The target is a ferritin family protein from unclassified Methanomassiliicoccales.

Target sequence: MSRTIGSGKDELEVLYAAIAIEEFGIEFYHRLEKCVAEEGGKALMRGLARDEAHHRQVILDEVRRITGGKVEQRRVDLTGYGIEPSKVFMSLPTDRCLTIKEEMEVLKVGMEVERRSIDMYASAAKDSIDEEVRGRLLQLVDIERGHLRLLEENEHMLRMEGSWYGYTPILEG

Starting binder: NMSLKELIDYMVKNYDKMSVEEFSKAFKELDKMHKKYISNGQYYSEESIELIDKYFFLSEVYDENKAKAKQ

Here is the predicted structure of the unmutated complex.
């Protein structure tokens, strides 16, 4: 009998992919914090980076539970999830602040990353056979939807008012 | 030729003994390596958590040095 997508082996691969996505988010938002001049924008990026770090820890705990405490080093190709780290990171300046136009562009990149994370986590949750893994992925979906809304609000404020809305903690379960 | 981890560990150990110019030159090289690391394919290990934290510590030192140089 041939296996279908959603076997137990596929769940572990999903969790490692999720860790890689969260690591991308941590790196992305931390670098943006350095690049954005206004404190409202820095607060947004700092808050999002902290949330992504927490998400990574939650997913890591699930990997440890499933594997009996062994976490492997794995290379994950995020381009299969529509995330292209090389395009994102190589476009960011090293020694200057972003212009407002660039700030709007990186917010749109952040929104796209969050949408792809939501899609990936929701699809993985639907296919998951491990109840705890499914529950964690659904929690991540709710939180990432909150991140998407927050990014959208900040992009709107920046576009309309030239200022940042800032960060609001995501209280989704 | 140092690996990313070796360079990060060296700079964390020695940052307070390096001149501003020495640190700046080393950090610019580190940043190129780190961007390449995060750009080439994401992967997870407990080591990557430590690398992220150490990199951002060194990034803060770099920013502080630039701020002092403008005084």
């Amino acid at each position: 009998m041939s296996r279908t997508i959603g076997s137990g082996k596929d769940e572990l691969e999903v969790l490692y992919a999720a860790i890689a996505i969260e690591e991308f988010g941590i790196e992305f938002y931390h670098r943006l914090e350095k690049c954005v001049a206004e404190e409202g924008g820095k607060a947004l990026m700092r808050g999002l980076a902290r949330d992504e770090a927490h998400h990574r820890q939650v997913i890591l705990d699930e990997v440890r539970r499933i594997t009996g405490g062994k976490v492997e080093q794995r290379r994950v190709d995020l381009t299969g999830y529509g995330i292209e780290p090389s395009k994102v990171f190589m476009s960011l300046p090293t020694d200057r602040c972003l212009t407002i136009k660039e700030e709007m562009e990186v917010l749109k990149v952040g929104m796209e990353v969050e949408r792809r994370s939501i899609d990936m986590y929701a699809s993985a949750a639907k296919d998951s056979i491990d109840e705890e893994v499914r529950g964690r992925l659904l929690q991540l979906v709710d939180i990432e939807r909150g991140h998407l809304r927050l990014l959208e609000e900040n992009e709107h404020m920046l576009r309309m008012e030239g200022s940042w809305y800032g960060y609001t903690p995501i209280l989704e379960g | 030729n140092m690996s990313l981890k070796e360079l990060i560990d060296y700079m964390v150990k020695n940052y307070d003994k390096m001149s501003v110019e020495e640190f700046s030159k080393a950090f610019k090289e580190l940043d190129k390596m780190h961007k390449k690391y995060i750009s080439n394919g994401q992967y997870y290990s407990e080591e990557s958590i430590e690398l992220i934290d150490k990199y951002f510590f060194l990034s803060e030192v770099y920013d502080e040095n630039k701020a002092k140089a403008k005084q």

Every structure and outcome below is a computed prediction, and none rests on a measurement.

## Trial 1: Helices and loop

What does D31→S + K35→P + S45→A + E46→Q do to the starting binder?

Result: Predicted binding is weaker, and the complex cannot be modelled with confidence. In the parent sequence, D31 and E46 form salt bridges with target R31 and R64, and their neutral replacements cannot. Binder K35 lies against target R31 and hydrogen bonds to the backbone of L92. Proline lacks that reach and tends to disrupt helices, though the blame cannot be pinned on one substitution.

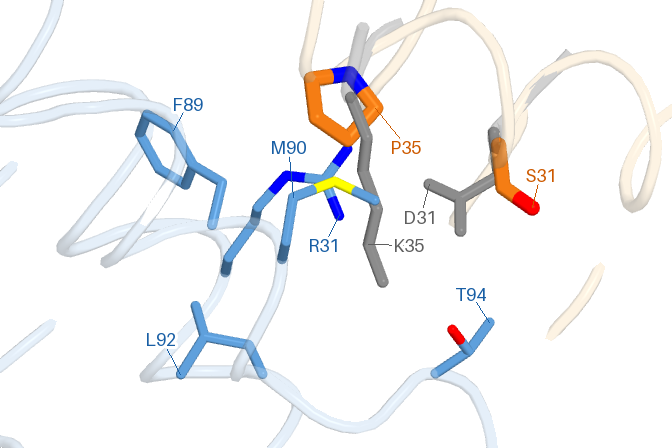
K35→P and D31→S laid onto the earlier pose near target R31, F89 and L92, with old side chains gray, new ones orange and target residues blue. These views use one predicted model apiece and draw its polar contacts as dashes; the description keeps to bonds found in a majority of the models.

## Trial 2: Hydrophobic residues in helix 2

How does D31→V + S39→L fare?

Result: The pair is predicted to impair binding, and no reliable pose emerges. Valine cannot keep the salt bridge from binder D31 to target R31. Leucine adds bulk where the small binder S39 meets target S86, so lost charge pairing and crowding are both plausible causes.

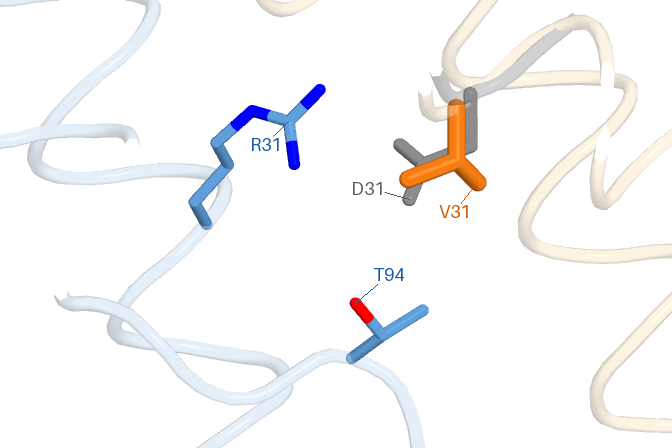
D31→V laid onto the earlier pose, beside target R31 and T94.

## Trial 3: Moving an aromatic ring

What follows from Q42→F + Y44→A in the loop, together with I52→L in helix 3?

Result: This variant is predicted to bind better and becomes the parent sequence. Binder Q42 rested on target L78, whereas F42 fills a largely hydrophobic pocket lined by E23, F24, L78, P85 and F89, keeping the backbone hydrogen bond to V76. Binder A44 still touches target Y16 and I19 and bonds to the R74 backbone, while L52 meets target E23 as isoleucine did. The new ring is the likeliest source of the gain, although it is not tested alone.

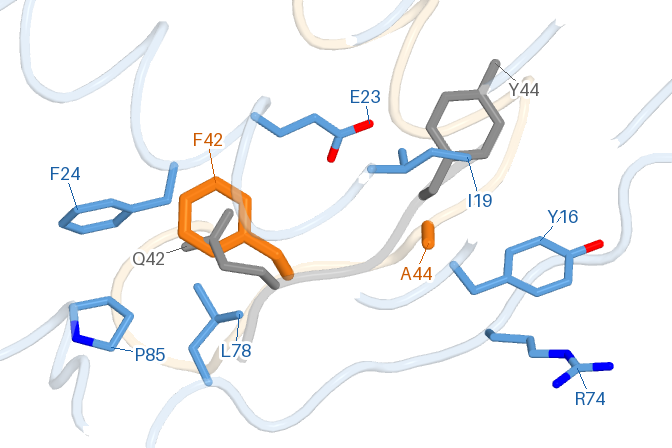
Q42→F and Y44→A among target Y16, I19, F24, L78 and P85.

## Trial 4: Smaller side chains in helix 2

What is the effect of I38→S + S39→A?

Result: Predicted binding is stronger, and both substitutions are kept. Binder I38 pressed a nonpolar side chain against acidic target E27. Serine offers it a hydrogen bond, probably a better match, and still touches F89. Binder A39 stays against target S86, and K35 gains packing and a hydrogen bond with target F89. The loop rearranges too: binder F42 leaves target E23, F24 and V76, while Y43 reaches target A20.

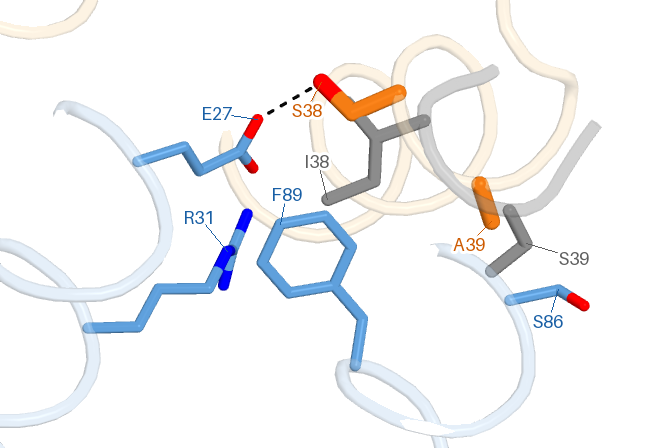
I38→S and S39→A near target E27, R31, S86 and F89.

## Trial 5: Three polar substitutions

How does the binder respond to S38→N + A44→R + D53→Q?

Result: The combination is predicted to be deleterious, and the binder adopts a different pose. Binder N38 still hydrogen bonds to target E27, but Q53 gives up the salt bridge with target R56 for a bond to the V76 backbone. Binder A44 sat against target Y16, I19 and A20, while R44 ends up by F89 and M90, close to the like charge of R31. A long, charged side chain may not fit alanine's snug site.

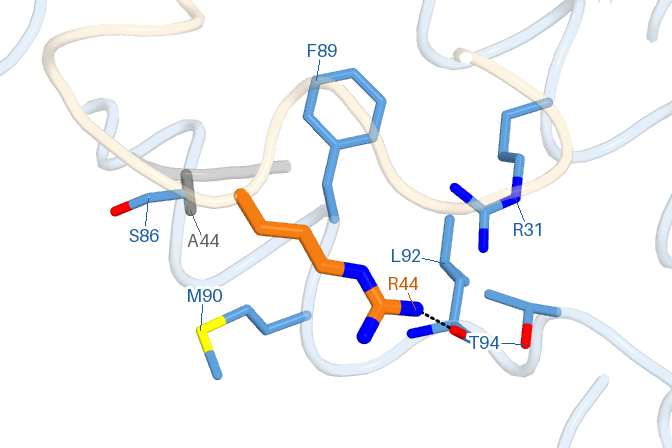
A44→R near target R31, F89, M90 and L92, with the old binder laid onto the new pose.

## Trial 6: The end of helix 2

What does N40→A do by itself?

Result: It is predicted to be beneficial and joins the parent sequence. The backbone of binder N40 hydrogen bonded to target R75, whereas A40 has no persistent contact. Elsewhere, binder K35 regains its bond to the target L92 backbone, and I49 leaves target R56. These shifts do not clearly explain the gain, which may reflect alanine's preference for helices.

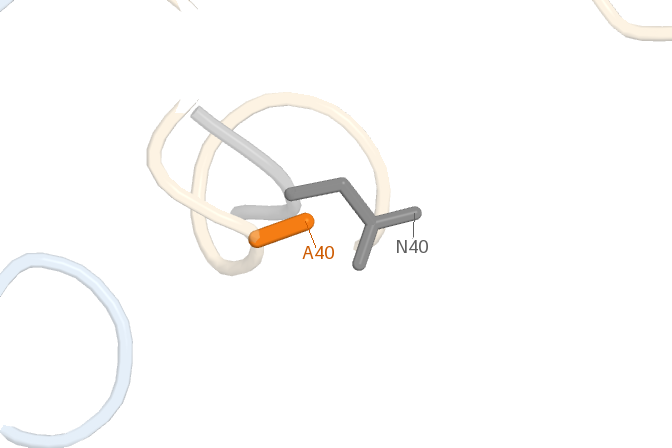
N40→A, with no target residue close enough to be drawn.

## Trial 7: A charge and an isomer

What happens with A39→E + I49→L?

Result: Predicted binding is much weaker. Binder A39 sat close enough to target S86 for a hydrogen bond between their backbones, but E39 only grazes it. Binder L49 contacts target R56 instead of the hydrophobic L60. The binder's D31 salt bridge to target R31 and its K35 bond to target F89 also disappear, suggesting that helix 2 has been nudged out of place, perhaps by the larger glutamate.

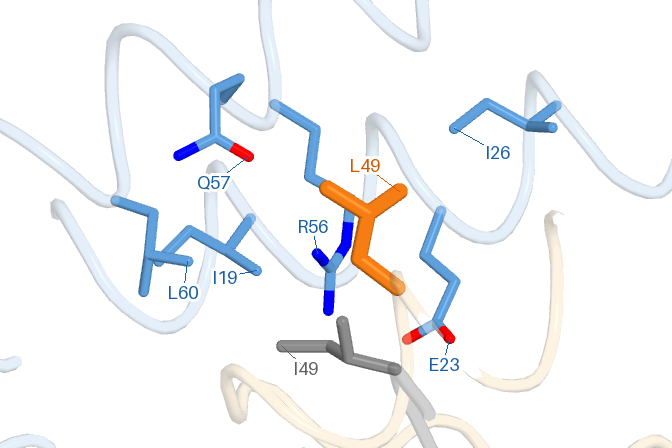
I49→L among target I19, E23, I26, R56 and L60.

## Trial 8: Arginines in helix 2 and the loop

What comes of K35→R + Y43→I + S45→R + E46→Q?

Result: The variant is predicted to bind far worse, with no trustworthy pose. In the parent sequence, K35 bonds to the backbones of target F89 and L92, a geometry that arginine may not reproduce despite its matching charge. Binder Y43 now occupies the pocket formed by target A20, E23, F24, L78 and P85, which isoleucine would probably fill less well. Binder S45 and E46 have less contact to lose.

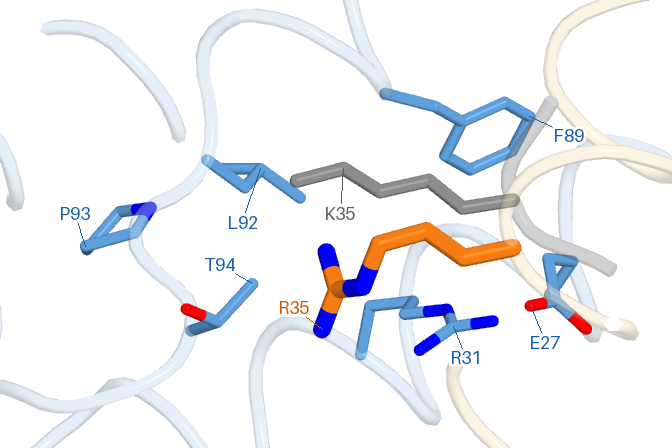
K35→R near target E27, R31, F89 and L92.

## Trial 9: One in each helix

Where does K35→Y + E46→D lead?

Result: It is predicted to impair binding severely, and the binder's placement is uncertain. Tyrosine puts a rigid ring where the flexible binder K35 runs past target R31 to reach the F89 and L92 backbones. Aspartate shortens binder E46, which touches target V71. Losing the lysine seems the bigger disturbance, but the two effects cannot be separated.

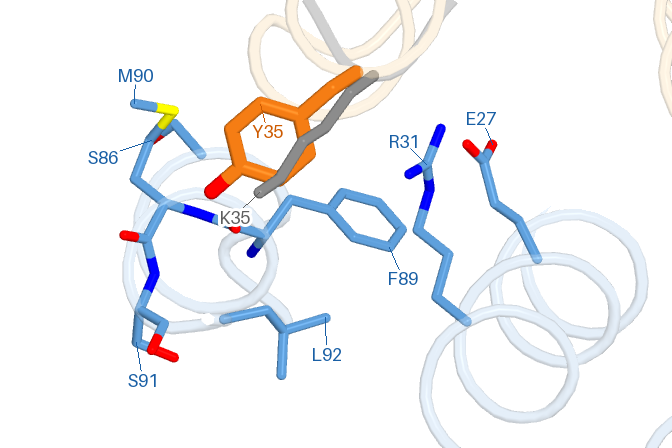
K35→Y laid onto the earlier pose, near target R31, F89, M90 and L92.

## Trial 10: The loop tyrosine

What does Y43→T do alone?

Result: Predicted binding is weaker. Binder Y43 filled the pocket around target F24, L78 and P85, while T43 touches only Q73. Binder K35 also loses hold of target F89. New polar links from binder K28 and D31 to target D95 and T94 apparently cannot make up for these losses.

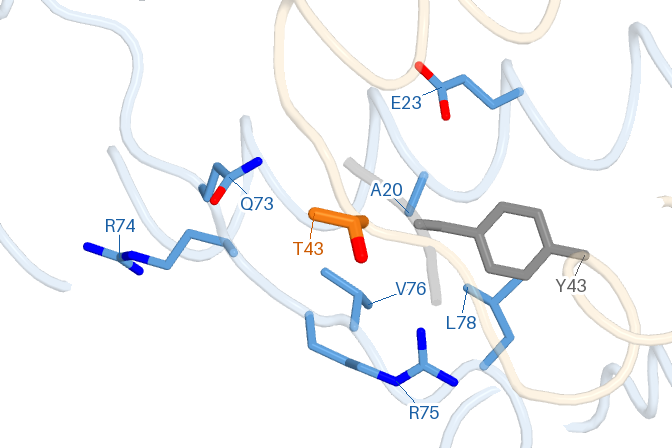
Y43→T near target A20, E23, Q73 and L78.

## Trial 11: Charges and rings

How does D31→N + F42→Y + Y43→R + D63→R turn out?

Result: The set is predicted to be strongly deleterious, and no dependable complex is found. Binder N31 cannot form a salt bridge with target R31. Binder D63 paired with target K34, so reversing its charge risks repulsion, even with acidic target E33 nearby. In the loop, F42, which rests on target R75, gains a hydroxyl, and a charged side chain replaces the ring that filled the hydrophobic pocket.

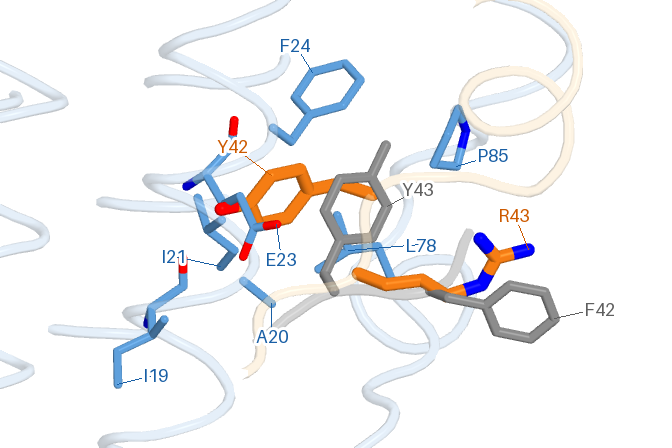
Y43→R and F42→Y laid onto the earlier pose, near target A20, F24, L78 and P85.

## Trial 12: Around the loop

What is the outcome of A39→M + G41→N + F42→L + E46→P?

Result: Predicted binding is far weaker, and the model settles on no clear pose. Methionine may crowd binder position 39 against target S86, and leucine removes the ring lying on target R75. Binder G41 and E46 touch little beyond target V76 and V71, but losing a glycine and adding a proline could both distort the backbone.

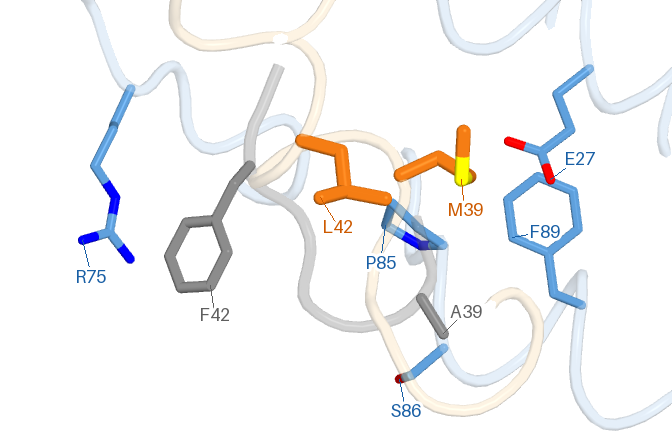
A39→M and F42→L laid onto the earlier pose, near target R75, P85, S86 and F89.

## Trial 13: The face of helix 3

What does L52→Q + F56→I bring?

Result: The pair is predicted to improve binding and is carried forward. Binder Q52 keeps leucine's packing on target E23 and I26 and adds hydrogen bonds to E27, R56 and the E23 backbone. An amide plausibly suits this charged neighborhood. Binder I56 rests on target H30 as phenylalanine did, though S59 loses contact with that histidine. Either substitution could account for the gain.

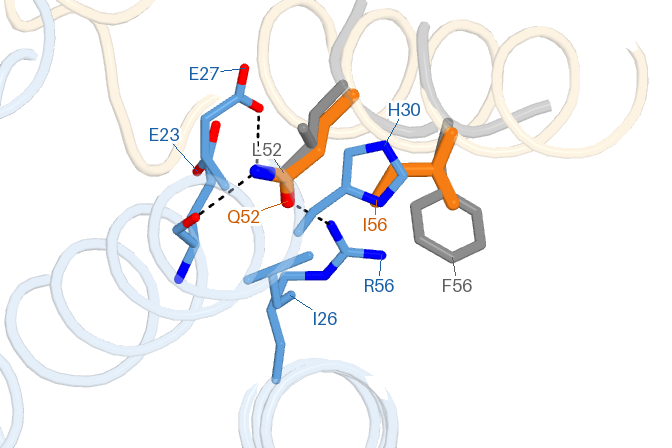
L52→Q and F56→I near target E23, I26, E27, H30 and R56.

## Trial 14: Across the interface

What happens with H34→M + Y43→T + E46→L + Q52→L?

Result: This design is predicted to bind better and becomes the parent sequence. Binder T43 again moves to target Q73, but this time F42 returns to the pocket and restores its backbone bond with target V76. That handover may explain why Y43→T is tolerated here although it is deleterious alone.

Binder L46 adds hydrophobic contact with target L60 while keeping V71. Binder M34 loses histidine's hydrogen bond to target E27, and L52 trades glutamine's bonds for packing on target E23, I26 and E27, so those bonds appear dispensable.

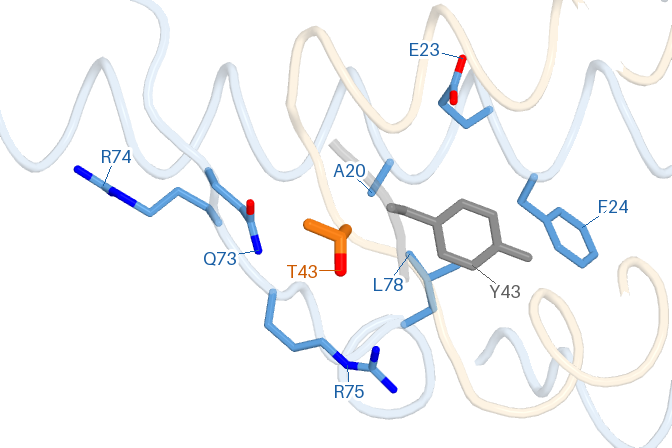
Y43→T near target A20, F24, Q73 and L78.

## Trial 15: Helix 2 and the loop

How does K35→L + S38→T + F42→Q + A44→N compare?

Result: The variant is predicted to bind much worse. Binder Q42 abandons the pocket for target R75 and D77, and N44 loses both the packing on target Y16 and I19 and the backbone bond to R74. Binder L35 still touches target R31 and F89 but cannot make lysine's hydrogen bonds. T38 keeps the bond to target E27, so the other substitutions seem likelier causes.

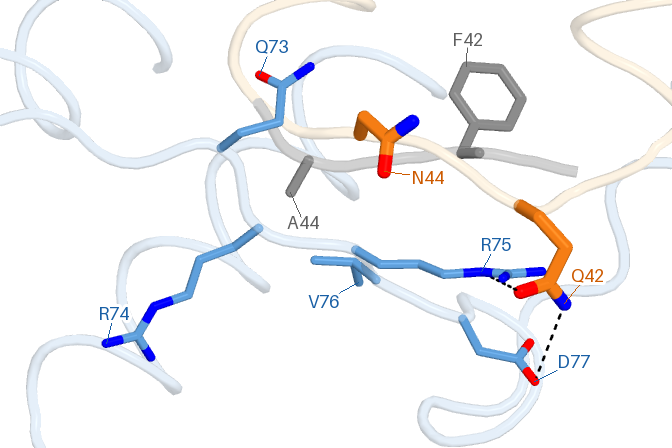
F42→Q and A44→N near target Q73 through D77, with the old binder laid onto the new pose.

## What the predictions favor

The best design comes from trial 14. It has a confidently modelled interface and is predicted to bind far better than the starting binder.

Final sequence: NMSLKELIDYMVKNYDKMSVEEFSKAFKELDKMMKKYSAAGFTASLESIELLDKYIFLSEVYDENKAKAKQ

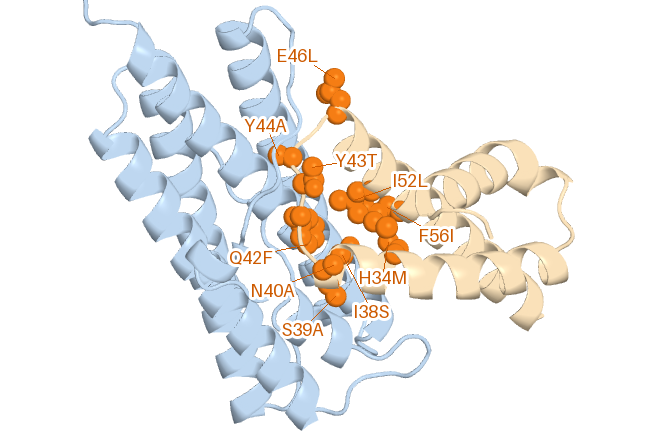
The final complex, with the target pale blue, the binder pale orange and side chains that differ from the start shown as orange spheres.

The predictions favor an aromatic ring in the target pocket around F24, L78 and P85, supplied by binder F42 or Y43. The final loop also pairs its backbone with target V76 and R74, and alanine is enough at binder position 44.

In helix 2, they favor D31 opposite target R31, K35 reaching the target F89 and L92 backbones, a small hydrogen-bonding residue at 38 for target E27, and alanine at 39 and 40. Every variant replacing D31 or K35, or placing a bulky residue at 39, is predicted to bind worse, though always alongside other substitutions.

In helix 3, the preferred design sets hydrophobic L46 and I49 against target L60 and I56 against target H30, with acidic D53 and D63 facing target R56 and K34. Binder position 52 accepts leucine or glutamine. The main things to avoid appear to be leaving the pocket without a ring, crowding target S86, and removing the charged anchors of helix 2.